# A minibinder against a bacterial carboxypeptidase regulatory-like domain

The target is a bacterial carboxypeptidase regulatory-like domain-containing protein, possibly just one domain of it. Its site is a surface of β-strands with adjoining loops.

Target sequence: MKCFSAFLLPLIFVIGCGGSNTHPLNGTVFFKGGTEPAKELFGYSITLEPEAPNAEGKKNSGSGLIAADGTFKISTFEQNDGAVPGKHKVAITPPVQNGDGPAPKPLIPSRYGDLGTSGLIINVEAGKPDVKLEVSKK

Starting 68-residue binder: QKIKYKKLSKKLRRRIRRAVKKAAGGDDDDDDDDDDDIRVFPIYDEGKYYLVNAIYDGKWYPIQVPLQ

Predicted complex (target, then binder):
């Protein structure tokens, strides 16, 4: 029967119905040696880059802003959807100034602002949405 | 927190887009391409400015945008 090849196509279609997966990722930044969230980092950004490609061969980067209480939520494709699974390099940078506002005073070593030098890693896992980051004060 | 980029005024969206392109390495030497895919989330309202996070050309740009 000529129909056997057609049945294999629907089976492949079912296997491929998975999409990009993200896991919620919420966190708090602390200064090393401190017990309170690093609220002074309000407005700083957190950027995550996967160390390895996902199953689709892509490194989808996530990012979030540190809120006034020192917490952050990560978005990748939609607001607060989290990050793709796996280990991520992490960078923490001040916001880019545009217009009349003063430049943010540097509060942490500049190495944290580069994914290659920051030394920060987050491992994103299902069911483990809460993370802590610790940074040195400058 | 519940502020959506697509619901912002045209003037404010233009201001955000301009700030992102400037942060990405251009003043006005970039192509004036209105189809640039700039996606913005989150947007935090801090009174005199928004704190926004934008993704453009595969890179994230955290920006303070004055409201006036």
């Amino acid at each position: 029967m000529k129909c056997f090849s057609a049945f294999l196509l629907p089976l492949i279609f079912v296997i491929g119905c998975g999409g990009s997966n993200t896991h919620p990722l919420n966190g708090t930044v602390f200064f090393k040696g401190g017990t309170e969230p690093a609220k002074e980092l309000f407005g700083y950004s957190i950027t995550l880059e996967p160390e390895a490609p996902n199953a689709e061969g892509k490194k989808n980067s996530g990012s979030g802003l540190i809120a006034a209480d020192g917490t952050f939520k990560i978005s990748t494709f939609e607001q607060n959807d989290g990050a793709v699974p796996g280990k991520h390099k992490v960078a923490i940078t001040p916001p880019v100034q545009n217009g009349d506002g003063p430049a943010p005073k540097p509060l942490i070593p500049s190495r944290y602002g580069d994914l290659g030098t920051s030394g920060l890693i987050i491992n994103v896992e299902a069911g483990k949405p809460d993370v802590k980051l610790e940074v040195s004060k400058k | 927190q519940k502020i959506k980029y697509k619901k912002l005024s045209k003037k404010l969206r233009r201001r955000i887009r301009r700030a992102v392109k400037k942060a990405a390495g251009g003043d006005d030497d970039d192509d004036d391409d209105d189809d640039d895919d700039i996606r913005v989330f989150p947007i935090y309202d801090e009174g005199k400015y928004y704190l926004v996070n934008a993704i453009y050309d595969g890179k994230w740009y955290p920006i303070q945008v004055p409201l006036q």

The target's strands present Ser45, Ser63, Leu65 and Ser75, while its loops carry Phe42, Thr76 to Asn80 and Pro94 to Asn98. The binder faces them with three strands and a helix.

All structures and outcomes here are computed, so real binding may differ. Every substitution is in the binder, and each mutant is compared with the parent sequence, the best design up to that point.

## The helix and the binder's sheet

Binder Lys22, in the helix, has no lasting contact with the target. Should I expect K22L to leave binding intact, or change it?

Change it, for the worse, in the prediction. The mutant cannot be placed reliably on the target, and the contacts do not explain why.

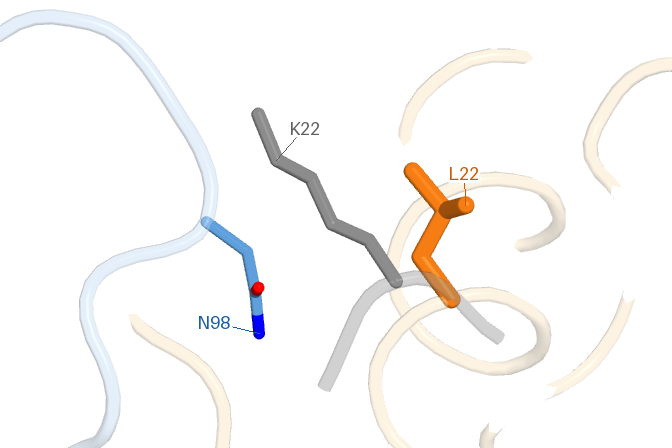
K22L near target Asn98, with the old side chain gray, the new one orange and the target's residues blue. Here and below, any dashes link polar atoms that lie close in one sampled model; only those that persist from model to model count as bonds in the text.

Binder Val40, in the first strand, also lacks a steady target partner. What's the verdict on V40N?

Unfavourable, with weaker predicted binding and no dependable model of the complex. Valine suits β-strands better than asparagine does, so the substitution may unsettle the sheet.

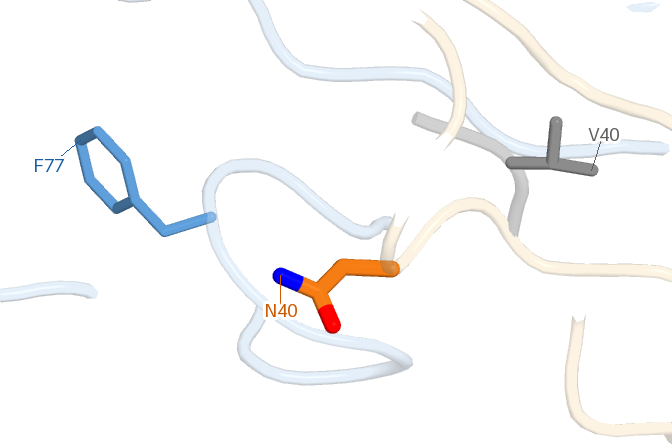
V40N, overlaid on the parent's pose, with target Phe77.

In the second strand, binder Asn53 hydrogen-bonds to target Ser63 and touches Leu65. In the third, binder Gln64 rests on target Pro95 and hydrogen-bonds to Gln97. Can the N53L/Q64R mutant out-bind the parent sequence?

No, it is predicted to fall short, and its placement is uncertain. Leucine cannot supply asparagine's side-chain hydrogen bond, but either substitution could be responsible.

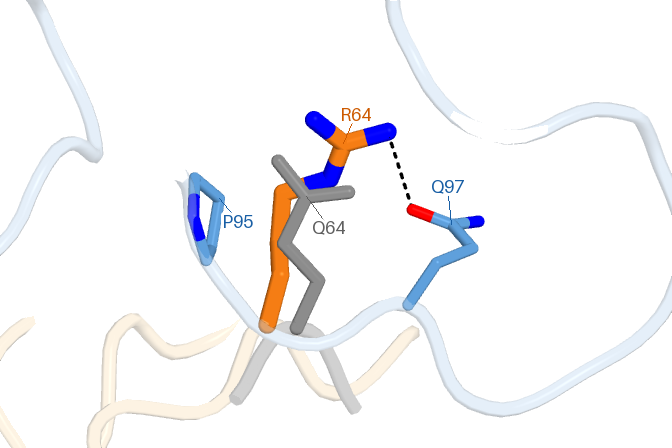
Q64R with target Pro95 and Gln97.

Binder Pro62, in the third strand, lies against target Ser45 and Pro95 and shares a backbone hydrogen bond with Val96. Should I expect P62N to preserve binding, or change it?

Change it, for the worse, as modelled. No trustworthy arrangement emerges. Proline's rigid ring may hold the backbone in a shape that matches the target loop.

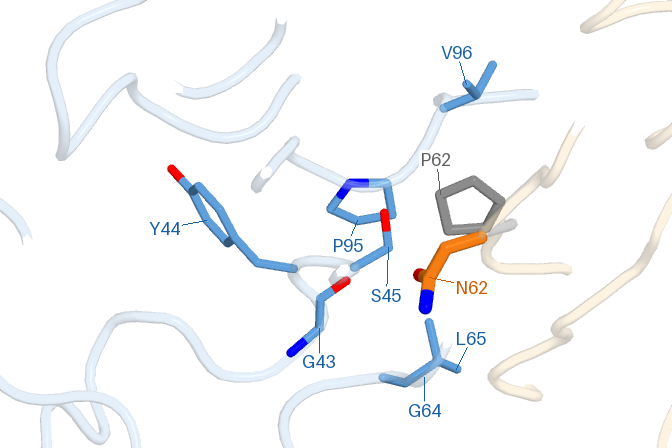
P62N, overlaid on the parent's pose, with target Ser45, Leu65, Pro95 and Val96.

## The first strand

Binder Pro42 touches target Leu65, while binder Asp45 has no steady partner. What's the verdict on P42Q/D45P?

Favourable: predicted binding improves, and this mutant becomes the parent sequence. Binder Gln42 lies against target Gly64 and Leu65 and hydrogen-bonds to the latter's backbone. Binder Pro45 only grazes target Phe42, and binder Phe41 gains a backbone hydrogen bond to target Gln79. Glutamine can donate a hydrogen bond where proline cannot, a plausible benefit, though the two substitutions are not separated here.

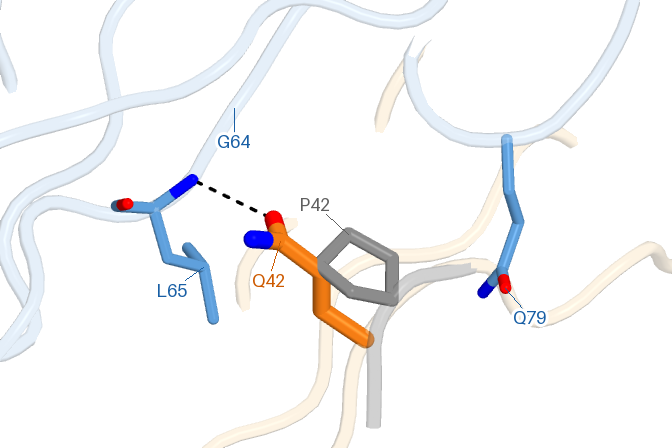
P42Q with target Gly64, Leu65 and Gln79.

Binder Val40 has no regular contact, but its neighbour Phe41 spreads across target Ser75, Phe77, Glu78 and Gln79. Can V40N/F41L out-bind the parent sequence?

No, it falls far short in the prediction, with no reliable pose. V40N is already unfavourable alone in the starting design, and removing the aromatic ring may compound the damage.

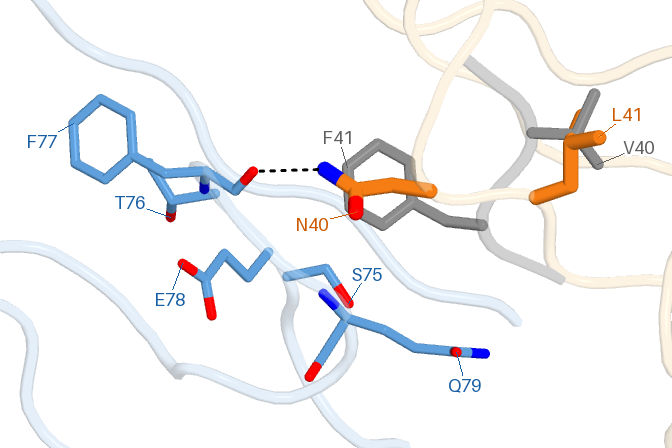
V40N/F41L with the target stretch from Ser75 to Gln79.

Binder Arg39 hydrogen-bonds to the backbone of target Phe77. Should I expect R39V to leave binding intact, or change it?

Expect a change for the worse. Valine makes no lasting contact with the target, probably because its short, nonpolar side chain can neither reach that backbone nor bond to it.

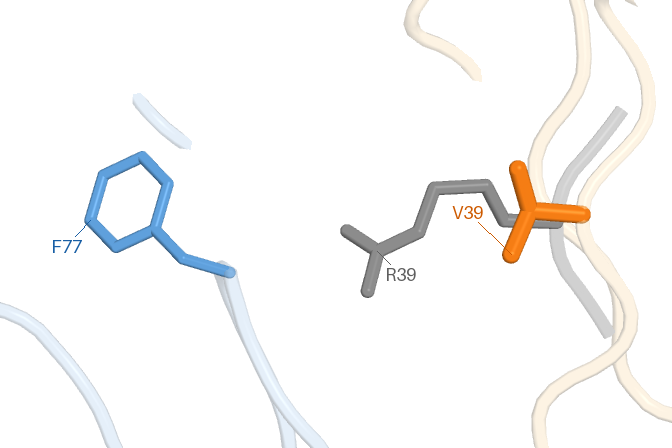
R39V with target Phe77.

## The outer strands and the target's loops

In the current parent sequence, binder Gln64 touches target Pro95 and pairs backbone to backbone with Val96. What's the verdict on Q64R alone?

Strongly favourable: predicted binding improves greatly, and the substitution is carried forward. Binder Arg64 keeps those contacts, lies against and hydrogen-bonds to target Gln97, and adds a backbone hydrogen bond with Asn98. Binder Pro62 also regains contact with target Pro95.

Arginine's long stem and polar tip probably help align the third strand with this loop. The result points to N53L as the liability in N53L/Q64R, although that mutant has a different parent.

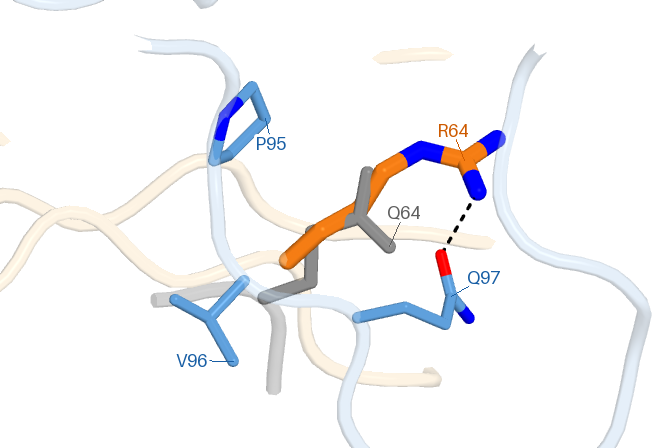
Q64R with target Pro95, Val96 and Gln97.

Binder Tyr44, in the first strand, covers target Phe42, Leu65 and Ala67. Binder Trp60, in the third, lies over target Ser61, Gly62, Ser63, Ser75 and Thr76 and hydrogen-bonds to the Ser61 backbone. Can Y44I/W60S out-bind the parent sequence?

No, its computed binding is far weaker. Binder Ile44 loses target Ala67, and binder Ser60 trades the whole tryptophan patch for a hydrogen bond to target Ser45. Elsewhere, binder Arg39 loses its salt bridge to target Glu78, and binder Gln42 leaves target Gly64. Reduced aromatic coverage is a likely cause, though each substitution's share is unknown.

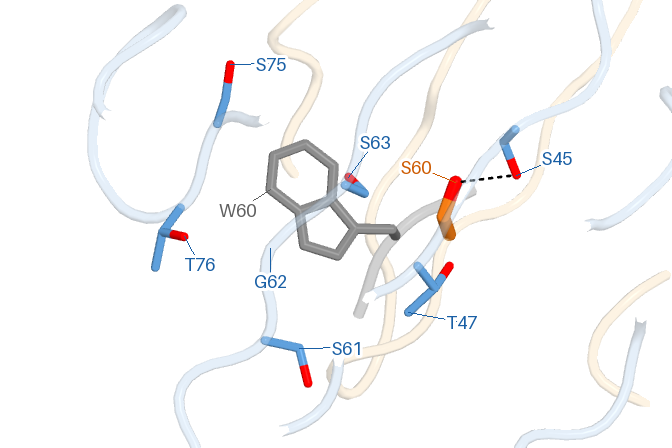
W60S with target Ser45, Ser61, Gly62, Ser63, Ser75 and Thr76.

Binder Arg39 now forms a salt bridge with target Glu78 besides bonding to the Phe77 backbone. Should I expect R39E to preserve binding, or change it?

Change it, much for the worse, by prediction. The mutant finds no convincing position. Like valine, glutamate cannot donate arginine's hydrogen bond, and its negative charge probably also repels target Glu78.

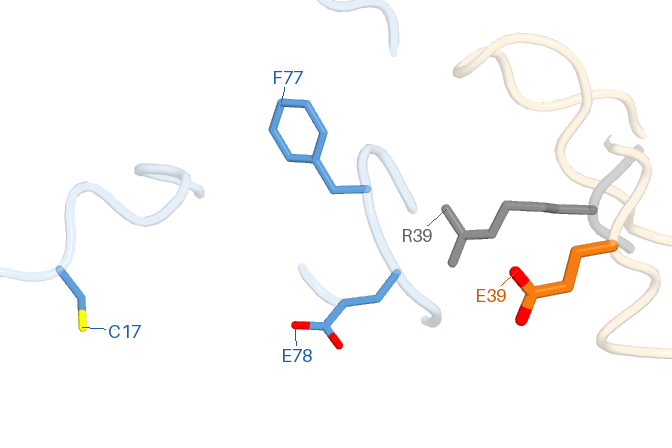
R39E with target Phe77 and Glu78.

Binder Glu46, in the first strand, leans on target Phe42. What's the verdict on E46D?

Neutral. Predicted binding is about the same, and the parent sequence stays. Aspartate touches the same phenylalanine and keeps the charge, suggesting that glutamate's extra length adds little here.

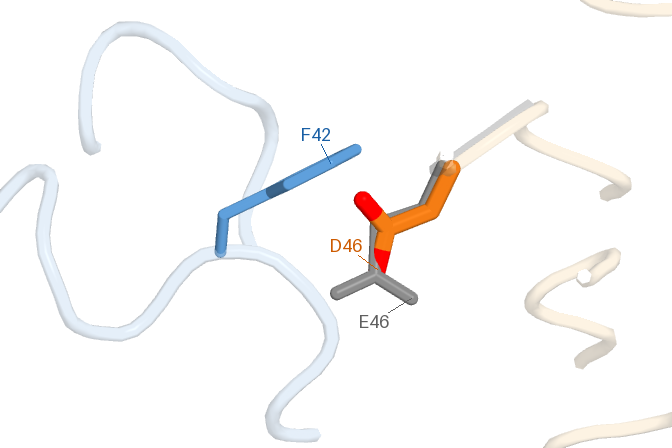
E46D with target Phe42.

## The sheet facing target Ser45, Ser63 and Pro95

Binder Pro62 still meets target Ser45 and Pro95, with its backbone bonded to Val96. Can P62V out-bind the parent sequence?

No, it is expected to fall short. Valine keeps those contacts and adds target Leu65, while binder Tyr49, Trp60 and Ile63 gain interactions with target Gln97, Ser61 and Val96, respectively. However, binder Gln42 loses target Gly64, and binder Asn53 loses target Leu65. These mixed changes do not settle the cause, but proline's rigidity may matter more than added contacts.

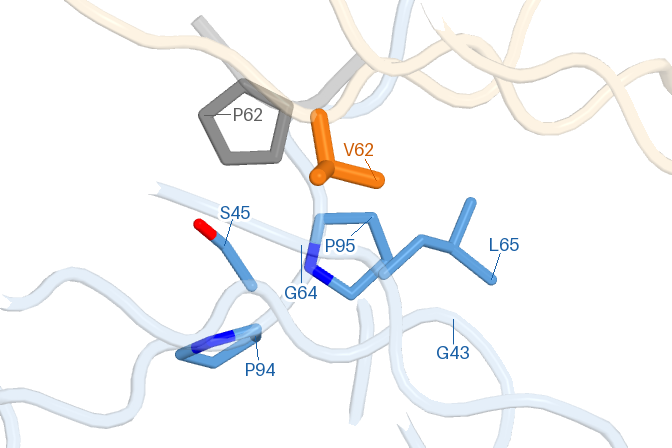
P62V with target Ser45, Gly64, Leu65 and Pro95.

Binder Glu46 touches target Phe42, and binder Pro62 engages target Ser45, Pro95 and Val96. Should I expect E46L/P62I to leave binding intact, or change it?

Expect it to weaken sharply. The complex is too uncertain for contacts to be read. Losing proline fits the earlier results, but replacing a charged side chain with leucine may also contribute.

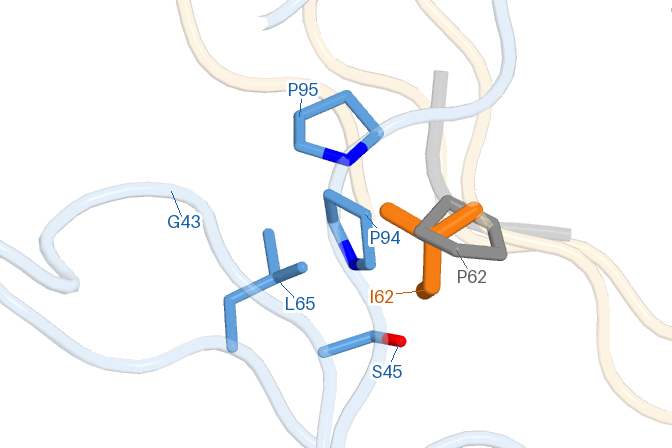
P62I with target Ser45, Leu65, Pro94 and Pro95.

Binder Asn53 bonds to target Ser63 and touches Leu65, while binder Trp60 covers the patch around target Gly62. What's the verdict on N53S/W60S?

Very unfavourable, with much weaker predicted binding and no credible docking arrangement. The serines are probably too small to replace side chains that meet the same target strand, though neither substitution is tested alone.

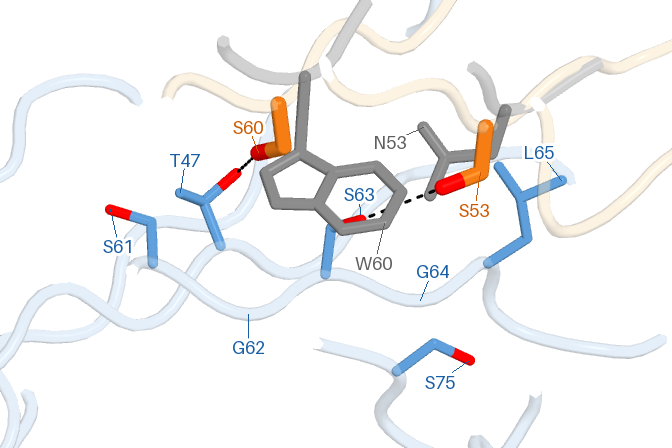
N53S/W60S with target Ser61 through Leu65, and Ser75.

Binder Trp60 offers its broad ring and a hydrogen bond to the backbone of target Ser61, and binder Pro62 sits against target Ser45 and Pro95. Can W60F/P62T out-bind the parent sequence?

No, as modelled it falls far short. Binder Phe60 covers the same patch but lacks the ring NH needed for that bond. Binder Thr62 keeps proline's contacts, hydrogen-bonds to target Ser45 and touches Leu65. Binder Gln42 and Asn53 gain contacts with target Lys73 and Gly64, respectively, but binder Arg64 no longer rests against target Gln97. That loss, the missing bond and the absent proline ring could each matter.

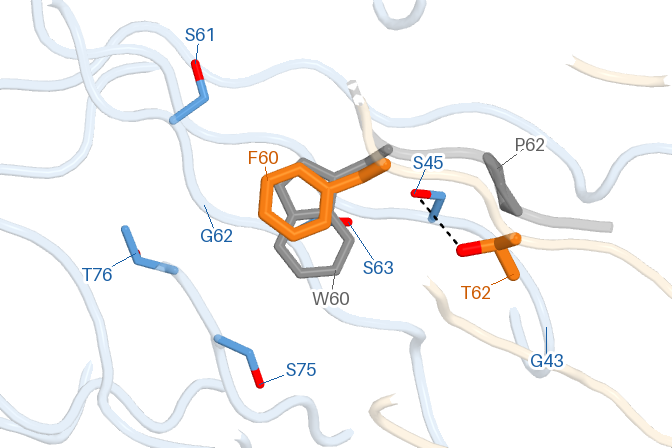
W60F/P62T with target Ser45, Ser61, Gly62, Ser63, Ser75 and Thr76.

Binder Pro62 pairs with the backbone of target Val96, whereas binder Ile63 only brushes target Pro95 and Val96. Should I expect P62A/I63F to preserve binding, or change it?

Change it, greatly for the worse, in the computation. The binder's position is left unresolved. Alanine may loosen the strand and phenylalanine may crowd its surroundings, but their effects cannot be told apart.

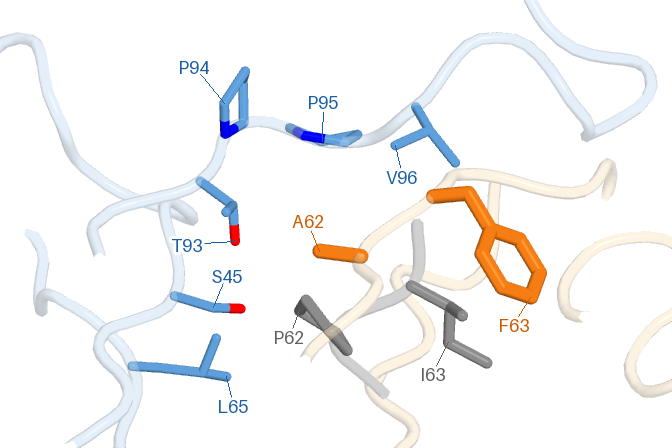
P62A/I63F with target Ser45, Leu65, Pro95 and Val96.

## The first strand beside target Gln79 and Leu65

Binder Phe41 contacts target Ser75, Phe77, Glu78 and Gln79, with a backbone hydrogen bond to Gln79. What's the verdict on F41L alone?

Very unfavourable, with far weaker predicted binding. Leucine merely skims target Gln79, and binder Arg39 loses its salt bridge to target Glu78. The flat ring seems to support this loop in a way that hydrophobicity alone does not.

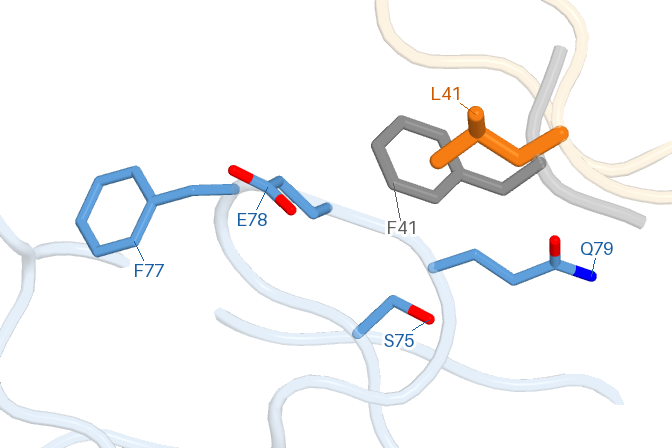
F41L with target Ser75, Phe77, Glu78 and Gln79.

Binder Gln42 lies against target Gly64 and Leu65 and hydrogen-bonds to the Leu65 backbone. Can Q42I out-bind the parent sequence?

No, it is predicted to fall far short. Isoleucine touches the same residues but loses the hydrogen bond. Since the original proline also lacks that bond, glutamine's amide is probably what makes it valuable here.

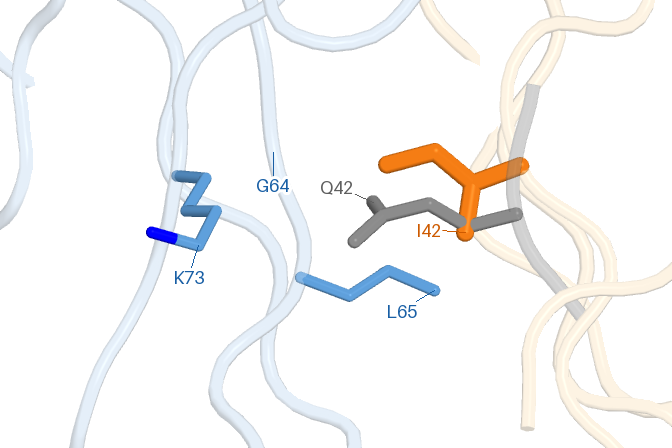
Q42I with target Gly64, Leu65 and Lys73.

## The whole interface

The best design overall carries P42Q/D45P/Q64R. It is predicted to bind far better than the starting binder, with a confidently modelled interface.

Final sequence: QKIKYKKLSKKLRRRIRRAVKKAAGGDDDDDDDDDDDIRVFQIYPEGKYYLVNAIYDGKWYPIRVPLQ

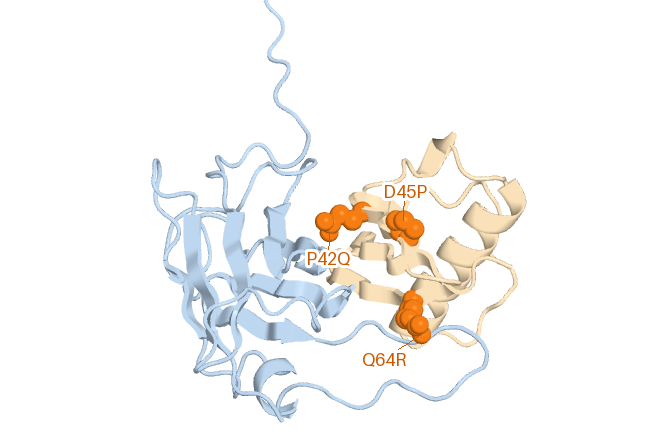
The final complex, with the target pale blue, the binder pale orange and the side chains that differ from the start as orange spheres.

The predictions favour a sheet that combines broad aromatic contacts with hydrogen bonds to the target's backbone. In the binder's first strand, that means positively charged Arg39 and aromatic Phe41 against the loop around target Glu78, and the amide of binder Gln42 at target Leu65. In the third, it means rigid Pro62 and long, polar Arg64 along the target's Pro95 to Asn98 loop. Binder Tyr44, Asn53 and Trp60 also appear worth keeping as aromatic cover and hydrogen-bond partners, though their evidence comes from paired substitutions. Binder position 46 accepts either acidic residue.

The predictions argue against a negative charge facing target Glu78, smaller replacements for the binder's interface aromatics, nonpolar residues in place of its hydrogen-bond donors, and the loss of its Pro62. Even binder Lys22 and Val40, which make no steady target contact, call for caution.